The target is a CdiI immunity protein domain-containing protein from Gammaproteobacteria.

Target sequence: MKTEQICYLLSAYFHQDWSCEAPDPEGIMKLFAEKEQPETVMLLKKEFEEILNRGEELSEDFIYENDGYYCPSGVGLTVLQWFKKLHETL

Starting antibody Fv, with VH and VL each numbered sequentially: VH: QITLKESGPTLVKPTQTLTLTCTFSGFLLSTSNLIVSWIRQPPGKALEWLALIRDDGYTKNNPSLKSRLTVTKDTSKNQVVLTMTNMDPVDTATYYCARLFGPPTPLYWGQGTLVTVSS VL: DIQMTQSPSSLSTSVGDRVTITCRASQGIHKRLAWYQQKPGKAPKLLIYEASNLQSGVASRFSGSGSGTDFTFTISSLQPEDVATYFCQQALRGPLTFGQGTKLEIK

This is the structural model for those sequences.
């Protein structure tokens, strides 16, 4: 299972100062789609589809170990629920 | 004015435990979205990232050294502490603390402290 | 881990010359790359972030370019105060890794 683009999204867009760039994760995903090559956006969509189809539970440590700075549980979401919302923006 | 300053012993014997303290001025450890890292540089060699600590207390160590490293913080003293066990002469280096901003890039560095490990 | 390899390891040139240093990542890092200057006995100073963005307060003779795996750092006209060692750093993911450095000297 490939997660290269998910990890890139987390480290490069959900970094420690992400909230200075957009008011919410949907805004971050809009920036990603605007700034990244169409192929990168397509690969991210595929990675989200694959991880969501597997349905394996992920802890928030997956986000933190990939240098992400967002906490889904702070808004009542699991990691997979949050990834589903991110995927829906693409 | 943001400054960081490393303090601790400059000479350590092999097998001993090194404890270094990073003291901050111009900002508080309670600042949200804060990342502090320890980075070392052996004489004449590349910088090596050691560990980080986030404002929420999450820590991450370099996998090559992870069992030897512990990073803690003391918010009341505005300090971050690095502990490194089982020191060896190859660990002789200048040790820096640094504040990162994202994407993860060290921007504010302490002046560094040279730690020599010799018998 | 993402390995960073710099070239050349040292360089000796004249004031006013154009200086070019290259950095190669062992895997694609998009534009997540920084360049630092370090003078003897001093901490590194950030010059360039995100491959090409000049850090505040840094002279305009410094520039960077590249994406993916191959990156270039340029000093358009070398000044005496530019004698230092220069490092690249990948800023994509931990562990953060640095190039071995390029020592720049004046003939």
């Amino acid at each position: 299972m490939k997660t290269e683009q998910i990890c890139y999204l987390l480290s490069a867009y959900f970094h420690q100062d992400w909230s200075c760039e957009a008011p919410d994760p949907e805004g971050i995903m809009k920036l990603f789609a605007e700034k990244e090559q169409p192929e990168t956006v397509m690969l991210l969509k595929k990675e989200f589809e694959e991880i969501l189809n597997r349905g394996e539970e992920l802890s928030e440590d997956f986000i933190y170990e990939n240098d992400g700075y967002y906490c889904p549980s702070g808004v009542g979401l699991t990691v997979l629920q949050w990834f589903k919302k991110l995927h829906e923006t693409l | 004015q943001i400054t960081l300053k490393e303090s601790g012993p400059t000479l350590v014997k092999p097998t001993q435990t090194l404890t270094l303290t990073c003291t901050f001025s111009g900002f508080l450890l309670s600042t949200s979205n804060l990342i502090v890292s320890w980075i070392r540089q052996p004489p004449g060699k590349a910088l090596e990232w050691l560990a980080l600590i986030r404002d929420d207390g999450y820590t991450k160590n370099n996998p090559s050294l992870k069992s030897r490293l512990t990073v803690t913080k003391d918010t009341s003293k505005n300090q971050v502490v690095l502990t490194m066990t089982n020191m060896d002469p190859v660990d002789t280096a200048t040790y820096y603390c640094a504040r990162l901003f994202g994407p993860p890039t060290p921007l504010y560095w302490g002046q560094g402290t040279l730690v020599t490990v010799s018998s | 881990d993402i390995q960073m390899t710099q070239s050349p390891s040292s360089l000796s040139t004249s004031v006013g010359d154009r200086v070019t240093i290259t950095c190669r990542a062992s895997q694609g890092i998009h534009k997540r790359l920084a360049w630092y200057q370090q003078k003897p006995g001093k901490a590194p100073k950030l010059l360039i972030y995100e491959a090409s963005n000049l850090q505040s307060g840094v002279a305009s003779r410094f520039s960077g370019s590249g994406s993916g795996t191959d990156f270039t750092f340029t000093i358009s006209s070398l000044q005496p105060e530019d004698v230092a060692t220069y490092f690249c750093q990948q800023a994509l993911r931990g562990p953060l890794t640095f190039g071995q450095g390029t020592k720049l000297e004046i003939k």

All structures and outcomes here come from computational prediction, and none from experiment.

## Step 1

VL H30Y leaves predicted binding essentially unchanged. In CDR-L1, both histidine and tyrosine rest against target Y8, and tyrosine adds a hydrogen bond to target Q5. That bond brings no evident benefit, so the starting design remains the parent, the best design so far.

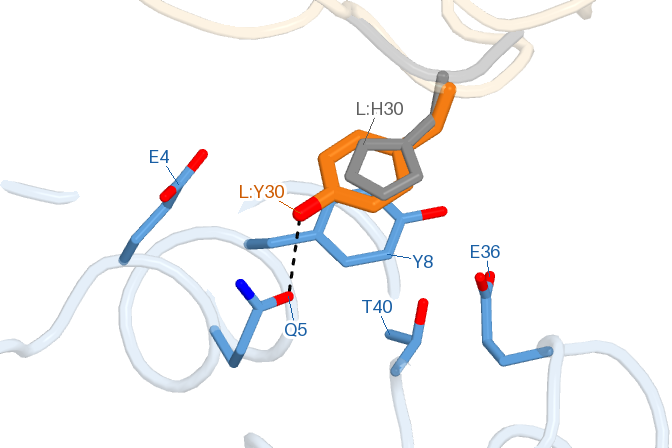
VL H30Y, with the old side chain in gray, the new one in orange and target residues, including Q5 and Y8, in blue. These views use one predicted model apiece and draw its polar contacts as dashes; the discussion ignores those that don't recur across predictions.

## Step 2

With VH R54Y and VL G94E, predicted binding is far weaker. In the parent, VH R54 in CDR-H2 hydrogen-bonds to the backbone of target G68 and lies against target Y69, while the VL G94 backbone in CDR-L3 bonds to target D67. The variant cannot be placed reliably. Glutamate may be repelled by that aspartate, but either substitution could be responsible.

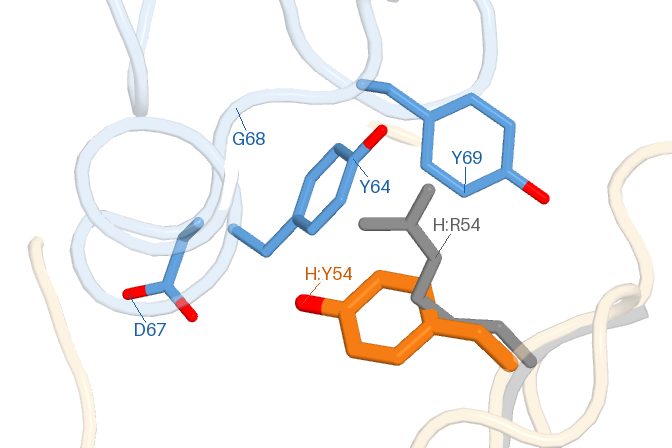
VH R54Y superimposed on the parent's pose, beside target Y64, D67, G68 and Y69.

## Step 3

VH R54S alone sharply decreases predicted affinity. The model finds no dependable binding orientation. Serine is probably too short to replace either the arginine's hydrogen bond to target G68 or its packing against target Y69.

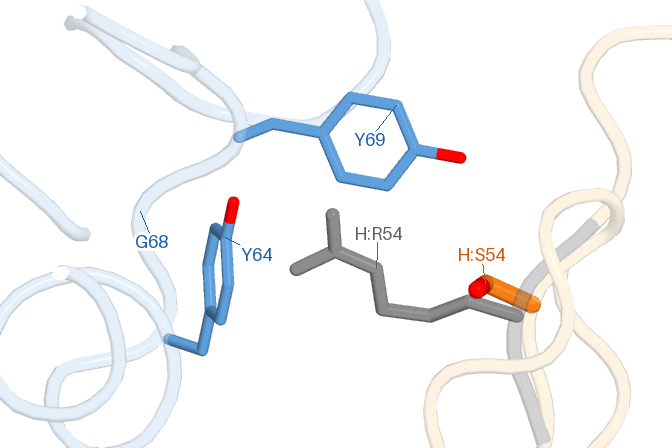
VH R54S overlaid on the parent's pose, with target Y64, G68 and Y69.

## Step 4

Combining VH D55F with VH G102H greatly reduces predicted binding. The original residues make only marginal contact, VH D55 with target Y69 and VH G102, in CDR-H3, with target H15, Q16 and D17. The variant's placement is nevertheless uncertain, perhaps because one or both sites lack room for a ring.

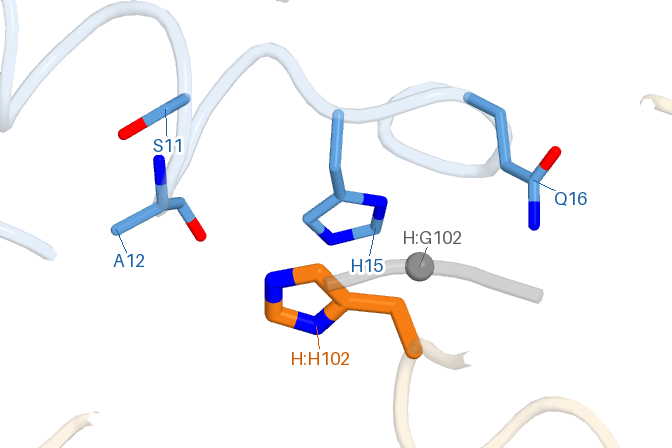
VH G102H near target S11, A12, H15 and Q16.

## Step 5

VH Y58W and VL G94T together improve the modelled interface greatly. In CDR-H2, tyrosine packs against target Y64 and hydrogen-bonds to target E65, whereas tryptophan covers both and bonds to target D61. VL T94 keeps the backbone bond to target D67 and adds further hydrogen bonding and packing there, while VH K60 loses its salt bridge to that residue.

The broader ring and the small hydroxyl-bearing side chain plausibly fit this acidic patch more closely, though their contributions cannot be separated. This variant becomes the parent.

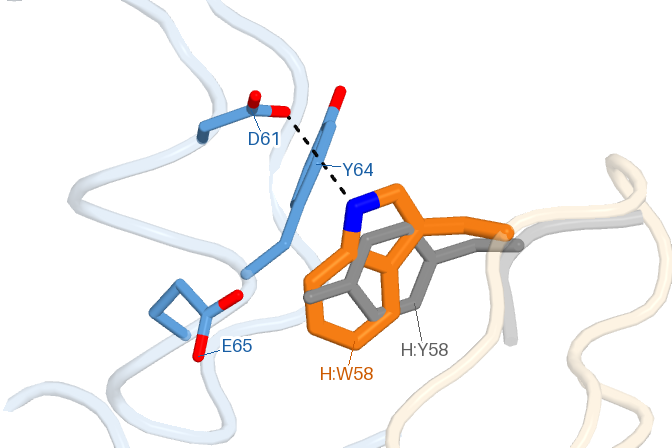
VH Y58W with target D61, Y64 and E65.

## Step 6

Predicted affinity decreases steeply with VH P103D and VL R32S. In the parent, the CDR-H3 proline sits against target H15, and the CDR-L1 arginine contacts target A12 and hydrogen-bonds to its backbone. No reliable complex emerges for the variant. Short polar side chains may supply too little packing surface here.

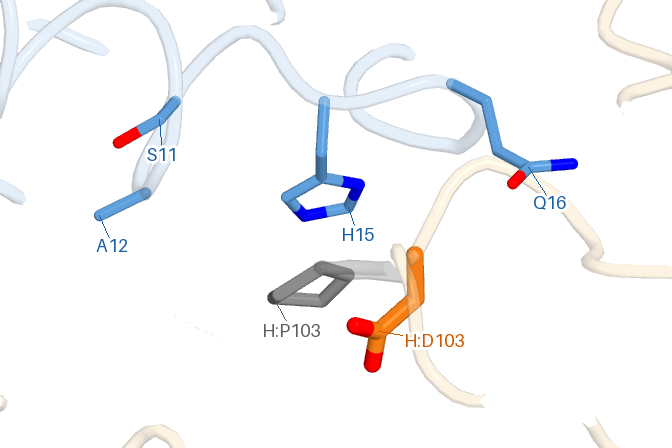
VH P103D mapped onto the parent's pose, near target A12 and H15.

## Step 7

VL R93G weakens predicted binding. Arginine and glycine alike only graze target D67 from CDR-L3, and VL R32 even gains packing and a hydrogen bond with target Y8. The contacts do not explain the loss, although glycine might make the loop too flexible.

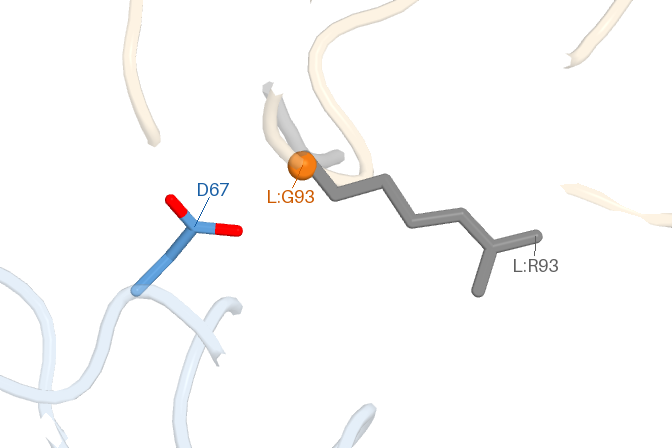
VL R93G beside target D67.

## Step 8

The combination of VH K60H, VH G102Q and VL R32F makes predicted binding much weaker. All three parent residues take part in hydrogen bonds: VH K60 to the backbone of target E65, VH G102 through its own backbone to target D17, and VL R32 to the backbone of target A12. The variant has no trustworthy orientation, and the loss cannot be assigned to one substitution.

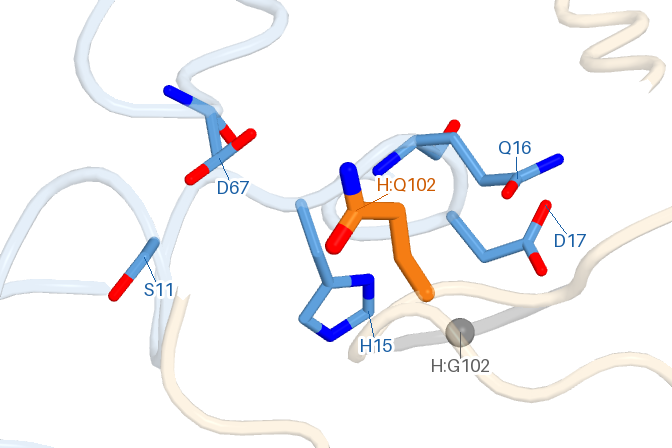
VH G102Q superimposed on the parent's pose, with target H15, Q16 and D17.

## Step 9

With VH R54L, VH G102A and VL L92V, predicted binding is severely reduced. The parent's VH R54 lies against target Y64 and Y69 and bonds to the target G68 backbone, while the VH G102 backbone bonds to target D17. VL L92 meets target Y8 and forms a backbone bond to target S11.

The variant is not confidently positioned. Leucine cannot donate arginine's side-chain hydrogen bond, a possible cause consistent with step 3, but the other substitutions may contribute.

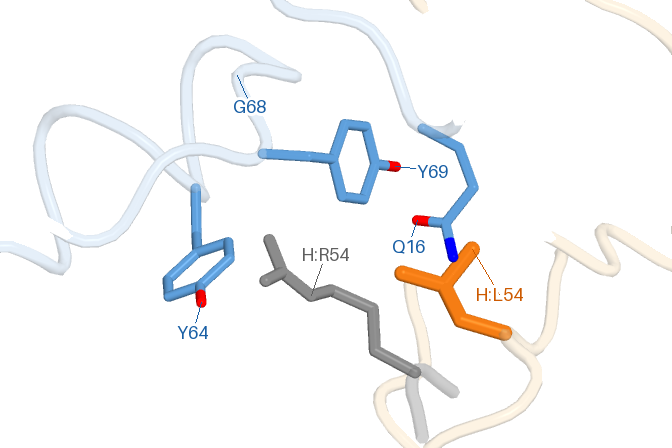
VH R54L among target Q16, Y64, G68 and Y69.

## Step 10

VL H30Y, now applied to the step 5 parent, leaves predicted affinity about the same. Tyrosine preserves the packing against target Y8 but trades histidine's hydrogen bond to that residue for one to target Q5, possibly an even exchange. New contacts of VH P103 with target A12 and VL R32 with target Y8 bring no clear gain, and the substitution is not retained.

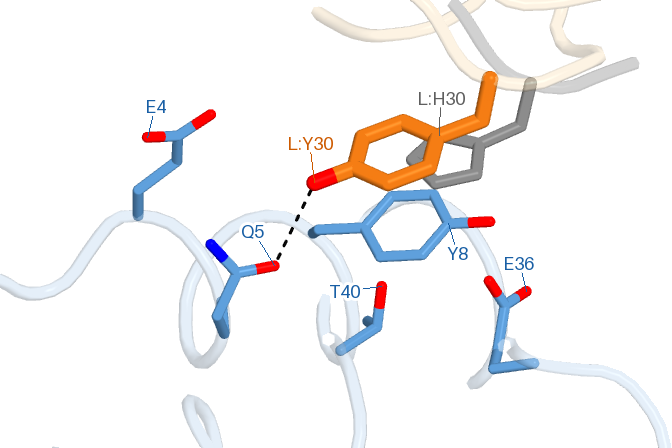
VL H30Y alongside target E4, Q5 and Y8.

## Step 11

Predicted binding is stronger with VL R32L. Arginine's hydrogen bond to the target A12 backbone disappears, but leucine nestles against both target Y8 and A12, and VH P103 also gains contact with that alanine. The aromatic ring and methyl group on this helix face probably suit a compact nonpolar partner better than a charged one. The substitution is carried forward.

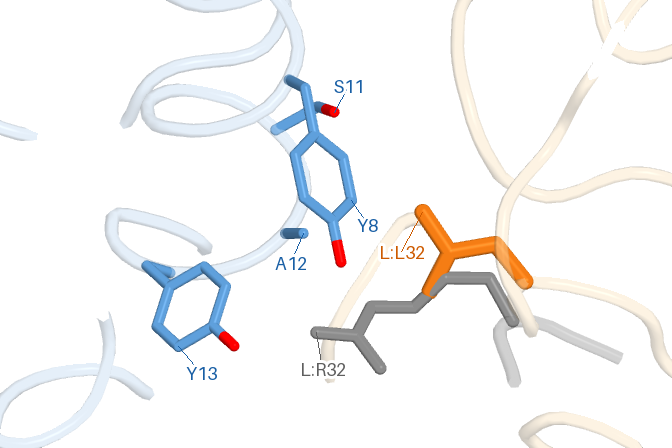
VL R32L with target Y8, S11, A12 and Y13.

## Step 12

The modelled interface deteriorates with VH P103N. Proline fits against target A12 and H15, whereas asparagine only brushes these residues and target S11. The likely cost is nonpolar packing, perhaps together with the rigidity that proline lends CDR-H3.

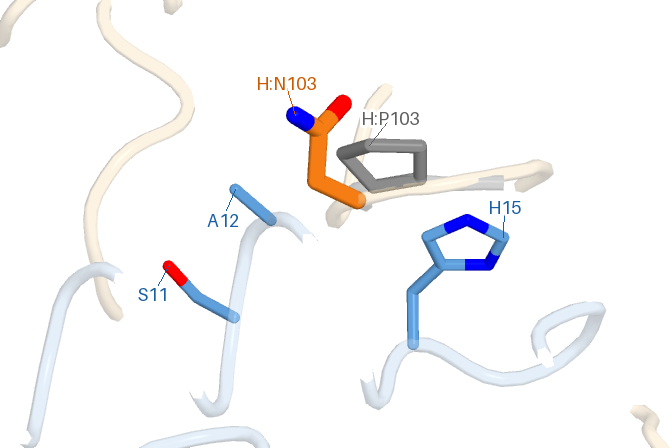
VH P103N facing target S11, A12 and H15.

## Step 13

Pairing VH I35L with VH G102Q causes a large decrease in predicted affinity. In the parent, the CDR-H1 isoleucine contacts target Q16 and the glycine backbone bonds to target D17. The variant's binding mode is unresolved. Every variant replacing VH G102 fares poorly, suggesting a need for glycine's size or flexibility, but each carries other substitutions too.

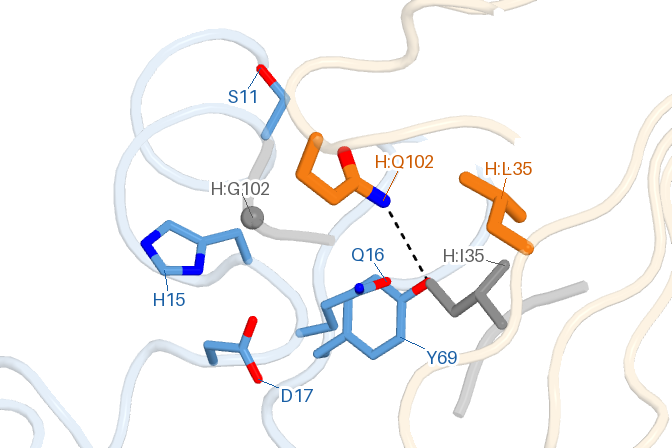
VH I35L and VH G102Q around target H15, Q16, D17 and Y69.

## Step 14

With VH N33G, VH I35Y and VL H30I, the modelled interface deteriorates markedly. Glycine at VH 33 loses the asparagine's backbone bond to target Q16 and its packing against target Y69. VH Y35 bonds to target D67 instead of resting on target Q16, while VL I30 keeps the contact with target Y8.

Other contacts shift as well. Despite some new packing, the links from VH G102 to target D17, VH P103 to target H15 and VH K60 to the target E65 backbone are lost. This suggests a disturbed fit, particularly around target Q16.

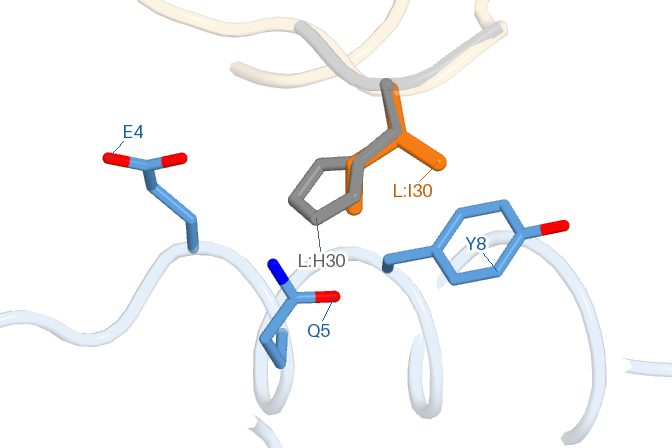
VL H30I near target E4, Q5 and Y8, with the parent overlaid on the variant's pose.

## Step 15

VH D55Y makes predicted binding far weaker. In this parent the aspartate hydrogen-bonds to target Y69. Tyrosine finds no consistent partner, and the backbone bond from VH N33 to target Q16 is also lost. A bulky ring seems poorly tolerated here, in keeping with the VH D55F variant of step 4.

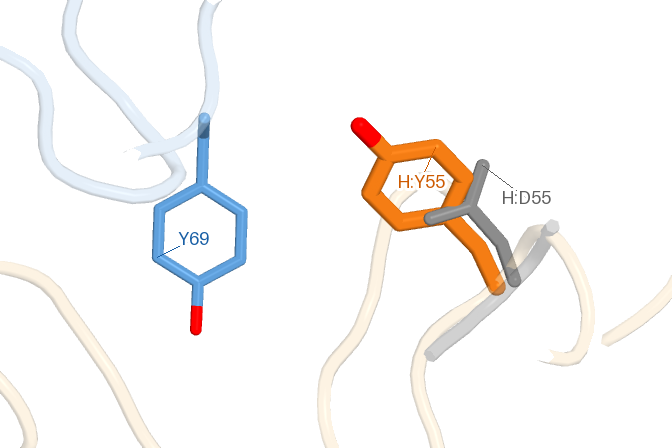
VH D55Y next to target Y69.

## Step 16

Predicted affinity increases with VH P104M, VL H30Y and VL L92I. VH 104 stays peripheral, skimming target D67 instead of target S11. VL Y30 retains packing against target Y8 and adds a hydrogen bond to target Q5, while VL I92 reproduces leucine's contacts with target Y8 and S11.

Because VL H30Y alone is neutral in earlier parents, the new bond does not clearly explain the gain. All three substitutions are kept.

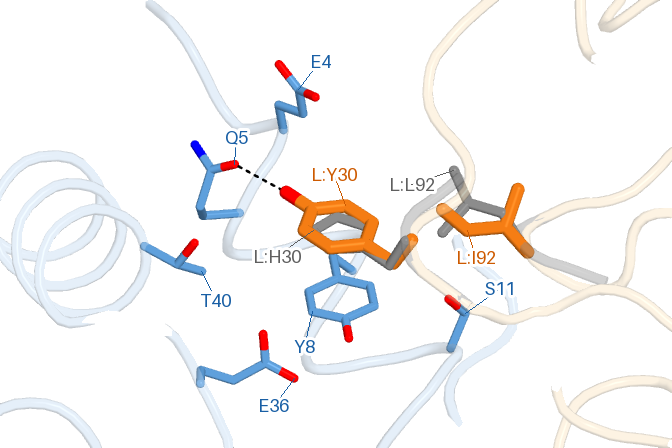
VL H30Y and VL L92I with target Q5, Y8 and S11.

## Resulting design and target preferences

The step 16 variant is the best overall, with a confidently modelled interface and far stronger predicted binding than the start. It carries VH Y58W and P104M, and VL H30Y, R32L, L92I and G94T.

Final sequence: VH: QITLKESGPTLVKPTQTLTLTCTFSGFLLSTSNLIVSWIRQPPGKALEWLALIRDDGWTKNNPSLKSRLTVTKDTSKNQVVLTMTNMDPVDTATYYCARLFGPMTPLYWGQGTLVTVSS VL: DIQMTQSPSSLSTSVGDRVTITCRASQGIYKLLAWYQQKPGKAPKLLIYEASNLQSGVASRFSGSGSGTDFTFTISSLQPEDVATYFCQQAIRTPLTFGQGTKLEIK

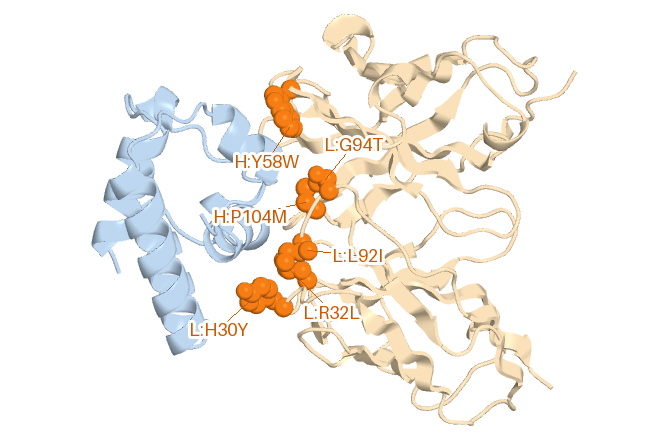
The whole final complex, with the target in pale blue, the binder in pale orange and side chains that differ from the start as orange spheres.

Along the acidic and aromatic target stretch from D61 to Y69, the predictions favor a mix of packing and hydrogen bonding. This means a long arginine at VH 54, a small acceptor such as aspartate at VH 55, and tryptophan at VH 58 paired with threonine at VL 94.

Against target Y8 and A12, they favor nonpolar contact from leucine at VL 32 and proline at VH 103, accompanied by a ring at VL 30 and a branched aliphatic residue at VL 92. The target's H15 to D17 loop appears best served by retaining VH I35 and G102 and the backbone bond from VH L100, although none of these is tested alone.

The predictions argue against serine at VH 54, aromatic rings at VH 55, short polar residues at VH 103 and glycine at VL 93. An added hydrogen bond is not enough by itself to improve predicted binding.